# Nanobody variants against a bacterial DUF721 domain-containing protein

Target, a bacterial DUF721 domain-containing protein: MRRSKTQKIEELVKIVLKEQGLDVKLKELELIKAWEVVIGKNVANATTNLYVKNRKLYVQLRSSIIRNELMLIKTGLIRALNKEVDEQVIDDIVVR

Starting nanobody, numbered sequentially along the chain: DVQLVESGGGLVQPGGSLRLSCAASGFLFDTIIMGWFRQAPGKEREFIGAINELLGRTYYADSEQGRFTISRDNSKNTLYLQMNSLRPEDTAVYYCAKHKYLLGRPYGPSDYAYWGQGTLVTVSS

Backbone model:
């Protein structure tokens, strides 16, 4: 595998994704995938809907106990999720 | 890489006090459940206590209520265990540990992903 050609192709793909706005969508998907890693399987299993819109992570949960706990830790959770994907993807979490 | 390094163990007389430290690196220290466990010779690893800074909760084993205090210094990424009124049955290797998740039960060692090498505490008359 030729590393210099691979690096140039990767850089071109990044430029094209940025021009089409797809780079943001890819990072949002990475953050959604990081949910279970950060919060654990039990909380993830209680999650009924999870999506990103306008830099907010929308989380719907079937448990009011878990919902209340998530509301108490929102700032730390935002930091942990963004750190997991190494980018500031979200600035808020909306718990429903 | 996650690293946890315990220190502060040693020999102490019954009734004495000792403060253990756990220096942590490689993760968001102030967002993680951190715990203290101990293991005496021939026994299973025993939960002592844990802190969940995000929920503002501290947890202690029923057997250790009132004698031990967990605290943390986020500027130094350090977890502490203050042990008072020490007894010979407190003799053990003491471990700090990092939980797998931001939320969860703090009591079981199987929910902790990273462990320090331990520091020996000997309480002897």
């Amino acid at each position: 595998m030729r590393r210099s050609k691979t690096q140039k192709i990767e850089e071109l793909v990044k430029i094209v994704l940025k021009e089409q706005g797809l780079d943001v969508k890819l990072k949002e998907l990475e953050l959604i995938k990081a949910w279970e890693v950060v919060i654990g399987k039990n909380v993830a299993n209680a999650t009924t809907n999870l999506y990103v819109k306008n830099r907010k992570l929308y989380v719907q949960l079937r448990s009011s106990i878990i919902r209340n706990e998530l509301m108490l830790i929102k700032t730390g959770l935002i930091r942990a999720l963004n750190k997991e994907v190494d980018e500031q993807v979200i600035d808020d979490i909306v718990v429903r | 890489d996650v690293q946890l390094v315990e220190s502060g163990g040693g020999l102490v007389q019954p009734g004495g006090s000792l403060r253990l430290s756990c220096a942590a690196s490689g993760f968001l220290f102030d967002t993680i459940i951190m715990g203290w466990f101990r293991q005496a010779p021939g026994k299973e690893r025993e939960f002592i206590g844990a802190i969940n800074e995000l929920l503002g909760r501290t947890y202690y084993a029923d057997s250790e209520q009132g004698r031990f205090t967990i605290s943390r210094d986020n500027s130094k990424n350090t977890l502490y265990l203050q042990m008072n009124s020490l007894r010979p049955e407190d003799t053990a290797v003491y471990y700090c540990a990092k939980h797998k998740y931001l939320l969860g039960r703090p009591y079981g060692p199987s929910d902790y992903a990273y462990w320090g090498q331990g520091t020996l505490v000997t309480v002897s008359s």

All structures and binding effects described here are predicted by computation, and none has been measured.

1. The paired replacements L28W and Y101L give a large predicted loss against the starting nanobody, which remains the parent for the next round. Binder L28, in CDR1, rests against target R79 and K83, while binder Y101, in CDR3, covers target I39 and G40. The variant cannot be placed reliably on the target. Extra bulk at 28 or removal of the ring at 101 could be responsible, and this round does not separate them.

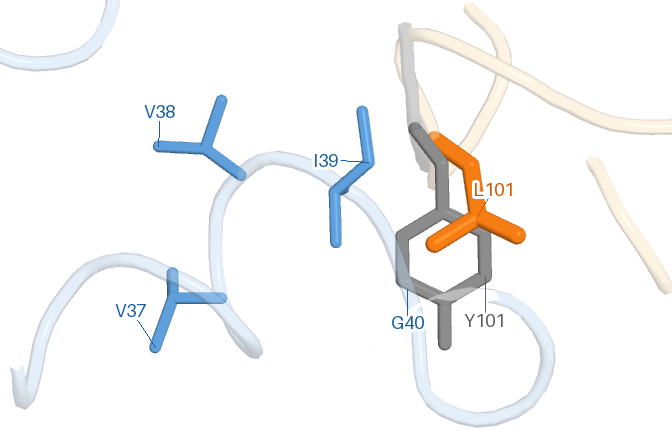
Y101L near target V37, V38, I39 and G40, with the variant overlaid on the parent's pose, the old side chain in gray, the new one in orange and target residues in blue. Each close-up shows one of several predicted models, with close polar atoms joined by dashes; a bond that most other predictions lack is treated as absent in the text.

2. L102F, in CDR3, is predicted to be damaging and is dropped. The parent's leucine sits among target V38, L77 and A80, and its backbone forms a hydrogen bond with that of V38. With phenylalanine, the binding orientation becomes uncertain. Both side chains are hydrophobic, so the likely difficulty is shape: a broad, rigid ring may not fit where a branched chain does.

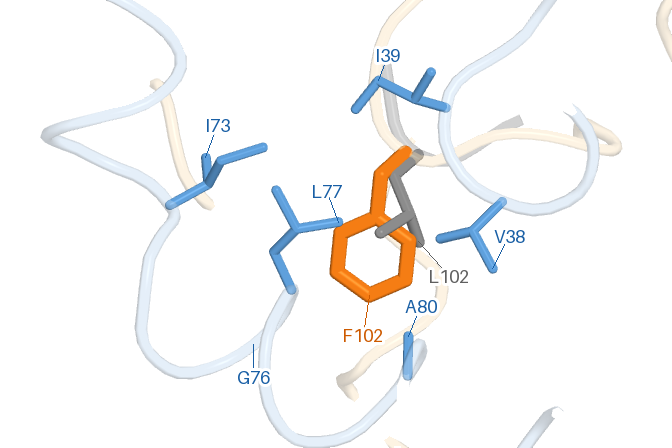
L102F with target V38, I39, I73, G76, L77 and A80.

3. A predicted loss follows T31A in CDR1, so threonine stays. It only grazes target G76 and R79, yet the alanine variant has no well-defined binding mode. Alanine may be too small to fill the space beside the target helix, although such light contacts offer little evidence.

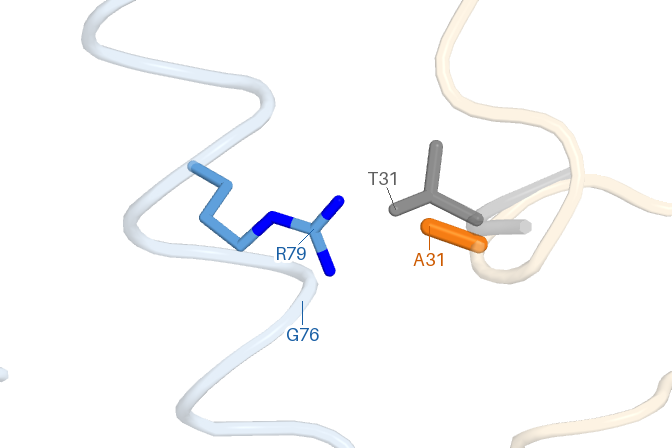
T31A beside target G76 and R79.

4. L28V is predicted to be damaging, and the parent is unchanged. Leucine lies against target R79 and K83, whose long side chains offer hydrocarbon surface beneath their charged tips. No dependable complex emerges with valine. It is shorter and branches closer to the backbone, so it may fail to reach that surface.

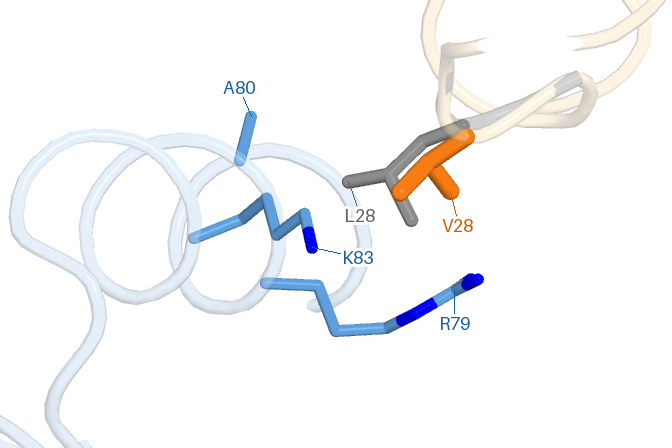
L28V overlaid on the parent's pose, with target R79, A80 and K83.

5. R105P, in CDR3, yields a predicted gain, and the variant becomes the parent. Neither arginine nor proline keeps up a contact with the target, so direct interactions do not explain the result. Proline restricts the backbone and may help hold the loop in a useful shape. Removing a positive charge could also contribute.

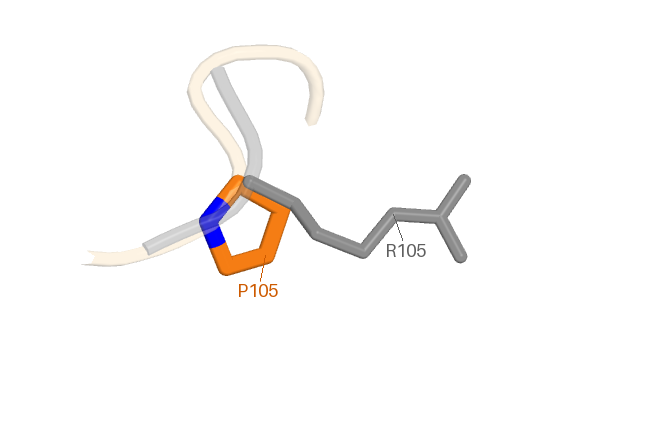
R105P, with no target residue near enough to be drawn.

6. Made in this new parent, Y101G brings a large predicted loss and is set aside. The tyrosine spreads across target V37, V38, I39 and G40, whereas the glycine variant has no reliable placement. Glycine removes the side chain and loosens the backbone, and in this sequence context nothing appears to compensate.

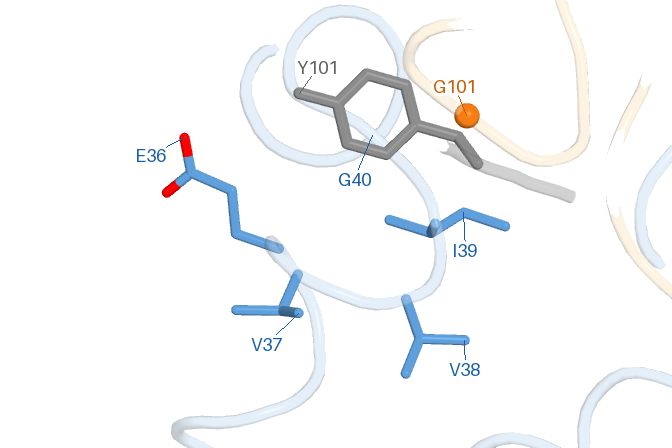
Y101G alongside target E36, V37, V38, I39 and G40.

7. R57F, in CDR2, is predicted to be severely damaging, and arginine is retained. It only brushes target E69 in the parent, though the two form a salt bridge in the starting design. Phenylalanine leaves the arrangement of the complex in doubt. A flexible, positively charged side chain plausibly suits this acidic neighbor better than a nonpolar ring does.

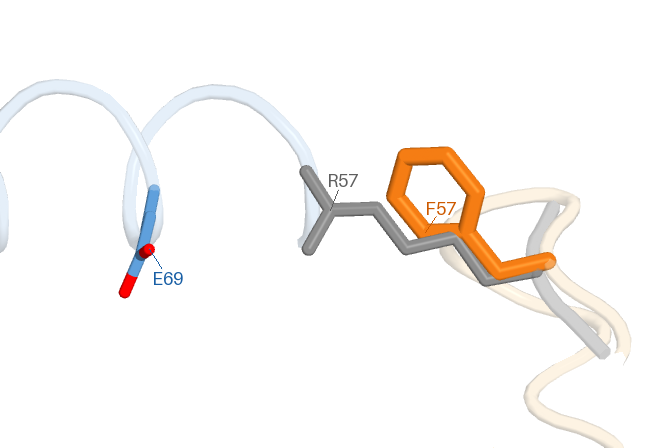
R57F next to target E69.

8. With I32W in CDR1 comes a large predicted gain, and the replacement is carried forward alongside P105. Isoleucine makes no lasting contact with the target, but tryptophan reaches target V38. The neighboring binder residue T31 also acquires a hydrogen bond to target R79. The larger ring system probably spans a gap to hydrophobic surface and may adjust how CDR1 sits.

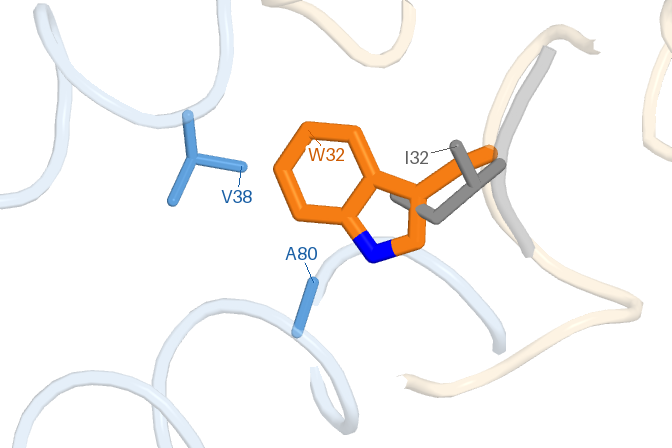
I32W with target V38 and A80.

9. L54F, in CDR2, produces a large predicted loss and is not kept. Phenylalanine meets target I73 and G76 just as leucine does, but the hydrogen bond from binder T31 to target R79 disappears. The ring finds no new partner, and its bulk may shift the adjoining loop against the target helix.

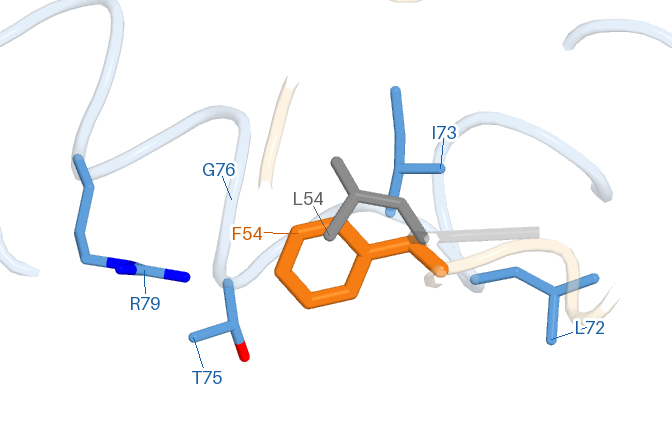
L54F with target L72, I73, T75, G76 and R79.

10. Together, the CDR3 replacements Y101W and L103F are predicted to be strongly damaging, and neither is adopted. Position 101 keeps target V38, I39 and G40 but loses V37. Position 103 keeps target I39 and E69 while exchanging I73 for V43. The larger side chains may fit this surface less closely, although the loss cannot be assigned to either alone.

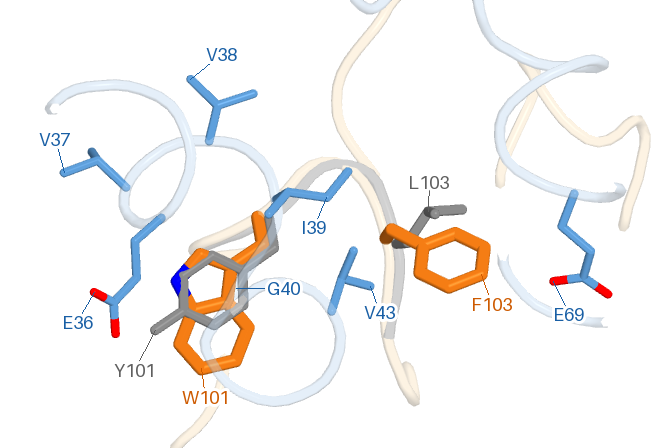
Y101W and L103F with target residues including V37, V38, I39, G40, V43 and E69.

11. For D30Q, in CDR1, the predicted loss is large, so the parent stands. Aspartate forms a salt bridge with target R79, whereas neutral glutamine has no persistent partner on the target. The hydrogen bond from binder T31 to the same arginine also goes. The negative charge probably helps secure this part of CDR1, a role that polarity alone does not seem to fill.

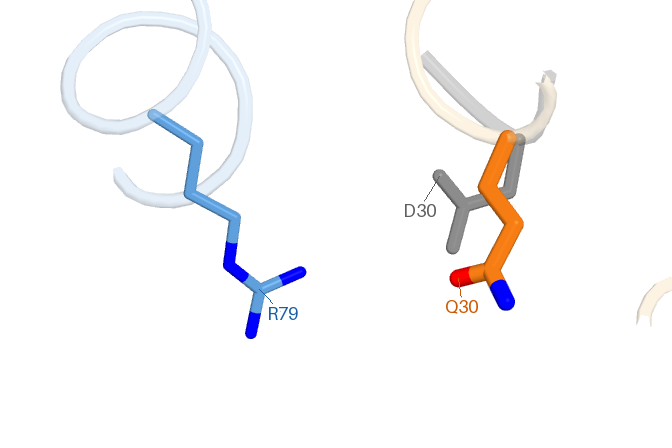
D30Q beside target R79.

12. K100I, in CDR3, is predicted to be highly damaging and is discarded. Lysine and isoleucine both merely skim target V37 and V38, so their own contacts do not account for the difference. Binder T31 again loses its hydrogen bond to target R79, which suggests an indirect effect, perhaps through loop shape.

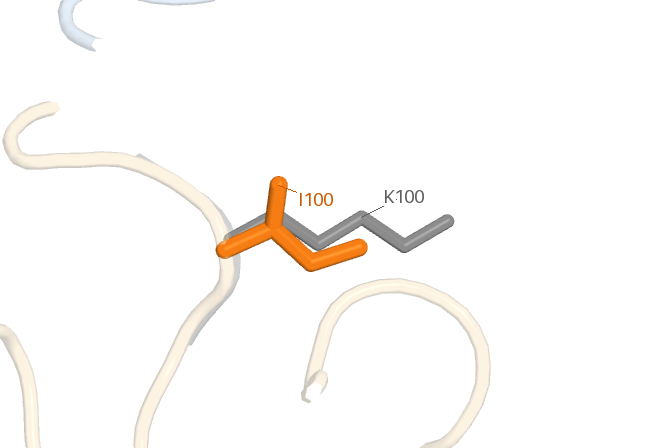
K100I, with no target residue within drawing distance.

13. Combining T31V with Y101G gives a predicted gain, and both pass into the new parent. Valine keeps threonine's contact with target G76 but cannot form its hydrogen bond to target R79, so that bond is evidently not essential. Glycine retains only light contact with target V38, I39 and G40, while binder L103 gains a backbone hydrogen bond with target I39. Its flexibility may let the two backbones pair more closely. Y101G gives a large predicted loss in round 6, before V31 and W32 are present, so its effect may depend on context. Neither replacement can be credited separately here.

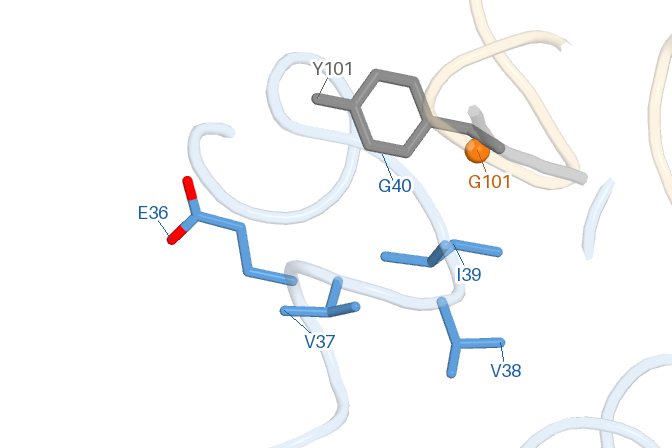
Y101G with the target segment from E36 to G40.

14. A large predicted loss accompanies L28F, and leucine remains. In the parent it still leans on target R79 and K83, but the phenylalanine variant lacks a trustworthy binding geometry. Taken with the valine of round 4, this suggests that the site depends on leucine's length and shape as well as its hydrophobicity.

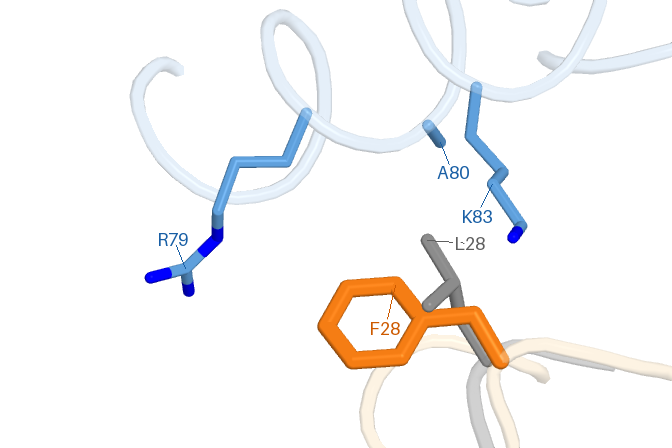
L28F near target R79, A80 and K83.

15. P106V, in CDR3, is predicted to be tolerated, with essentially no change, and the parent keeps its proline. Neither residue engages the target consistently. The position appears to lie outside the interface, and the loop does not seem to rely on proline's rigidity here.

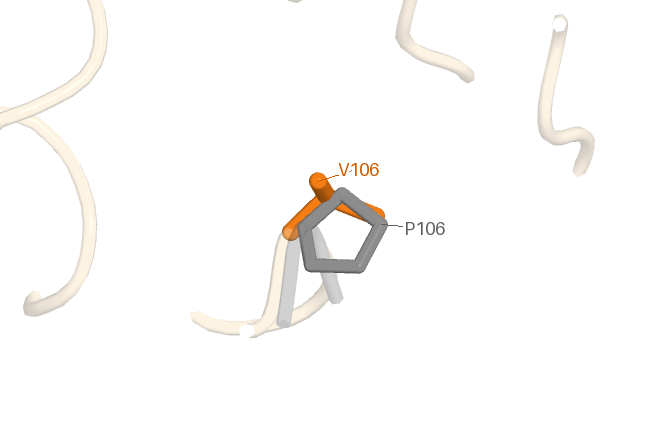
P106V, with no target residue close enough to show.

16. L102Y results in a large predicted loss and is not carried forward. The parent's leucine now nestles among target V38, I73, L77 and A80, with backbone hydrogen bonds to target V38 and I39. The tyrosine variant cannot be positioned with confidence. As in round 2, an aromatic ring probably crowds the site, and burying a hydroxyl among nonpolar residues could add to the cost.

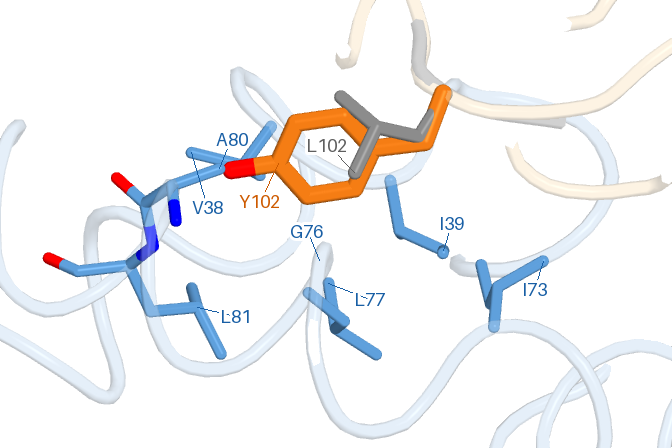
L102Y overlaid on the parent's pose, with target residues including V38, I39, I73, L77 and A80.

17. The combination of L28V and V31Y is predicted to be very damaging, leaving the parent in place. Before the change, binder L28 contacts target R79 and K83, and binder V31 lies against target G76. Afterward, no clear binding mode is found. L28V already gives a predicted loss alone in round 4, on an earlier parent. Tyrosine may also be too large for the close approach to the helix, but its contribution is not isolated.

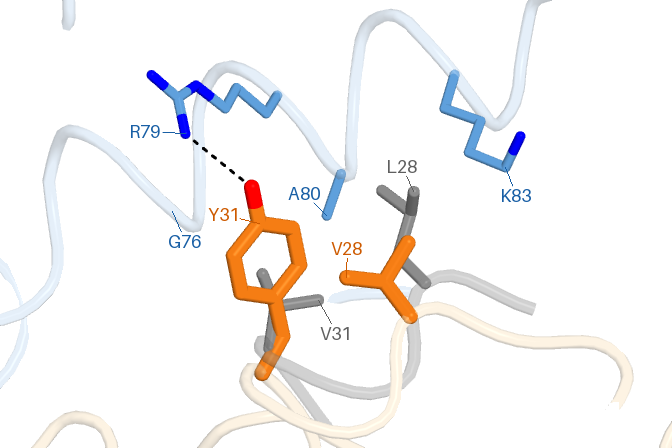
V31Y and L28V with target G76, R79, A80 and K83.

The best design overall is the variant from round 13, which carries T31V, I32W, Y101G and R105P. It shows a large predicted gain over the start, and its interface is modelled with confidence.

Final nanobody: DVQLVESGGGLVQPGGSLRLSCAASGFLFDVWIMGWFRQAPGKEREFIGAINELLGRTYYADSEQGRFTISRDNSKNTLYLQMNSLRPEDTAVYYCAKHKGLLGPPYGPSDYAYWGQGTLVTVSS

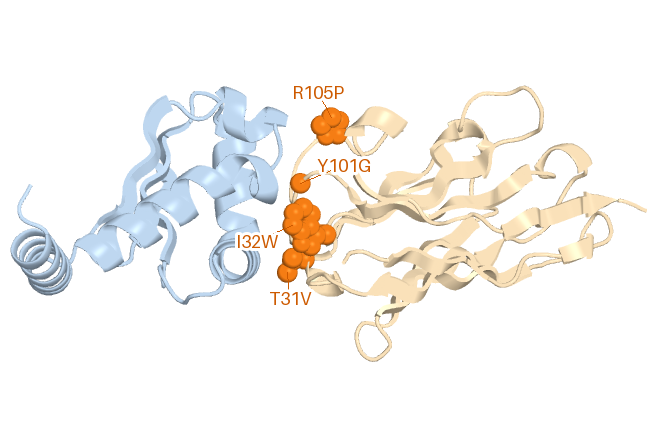
The whole final complex, with the target in pale blue, the binder in pale orange and the side chains that differ from the start as orange spheres.

Against this target, the predictions favor a binder that covers the hydrophobic surface formed by the helical segments around target V38 and I73, mainly with leucines. Binder L102 sits among target V38, I73, L77 and A80, and binder L103 extends over target I39, V43, E69, L70 and I73. Both also form hydrogen bonds between their backbone and the target's. In CDR2, L54 and L55 lie along the target helix from E69 to G76. In CDR1, the favored residues are leucine at 28, against target R79 and K83, and tryptophan at 32, where added size brings target V38 within reach.

Around this core, the predictions favor complementary charges, with binder D30 opposite target R79 and binder R57 opposite target E69. A compact, branched side chain suits binder position 31, while glycine at 101 is supported only in the company of V31 and W32. Lysine at 100 and proline at 105 are preferred despite little or no direct contact. The changes to avoid are aromatic rings in place of the interface leucines, shorter side chains at 28 or 31, and removal of the charge at 30, 57 or 100.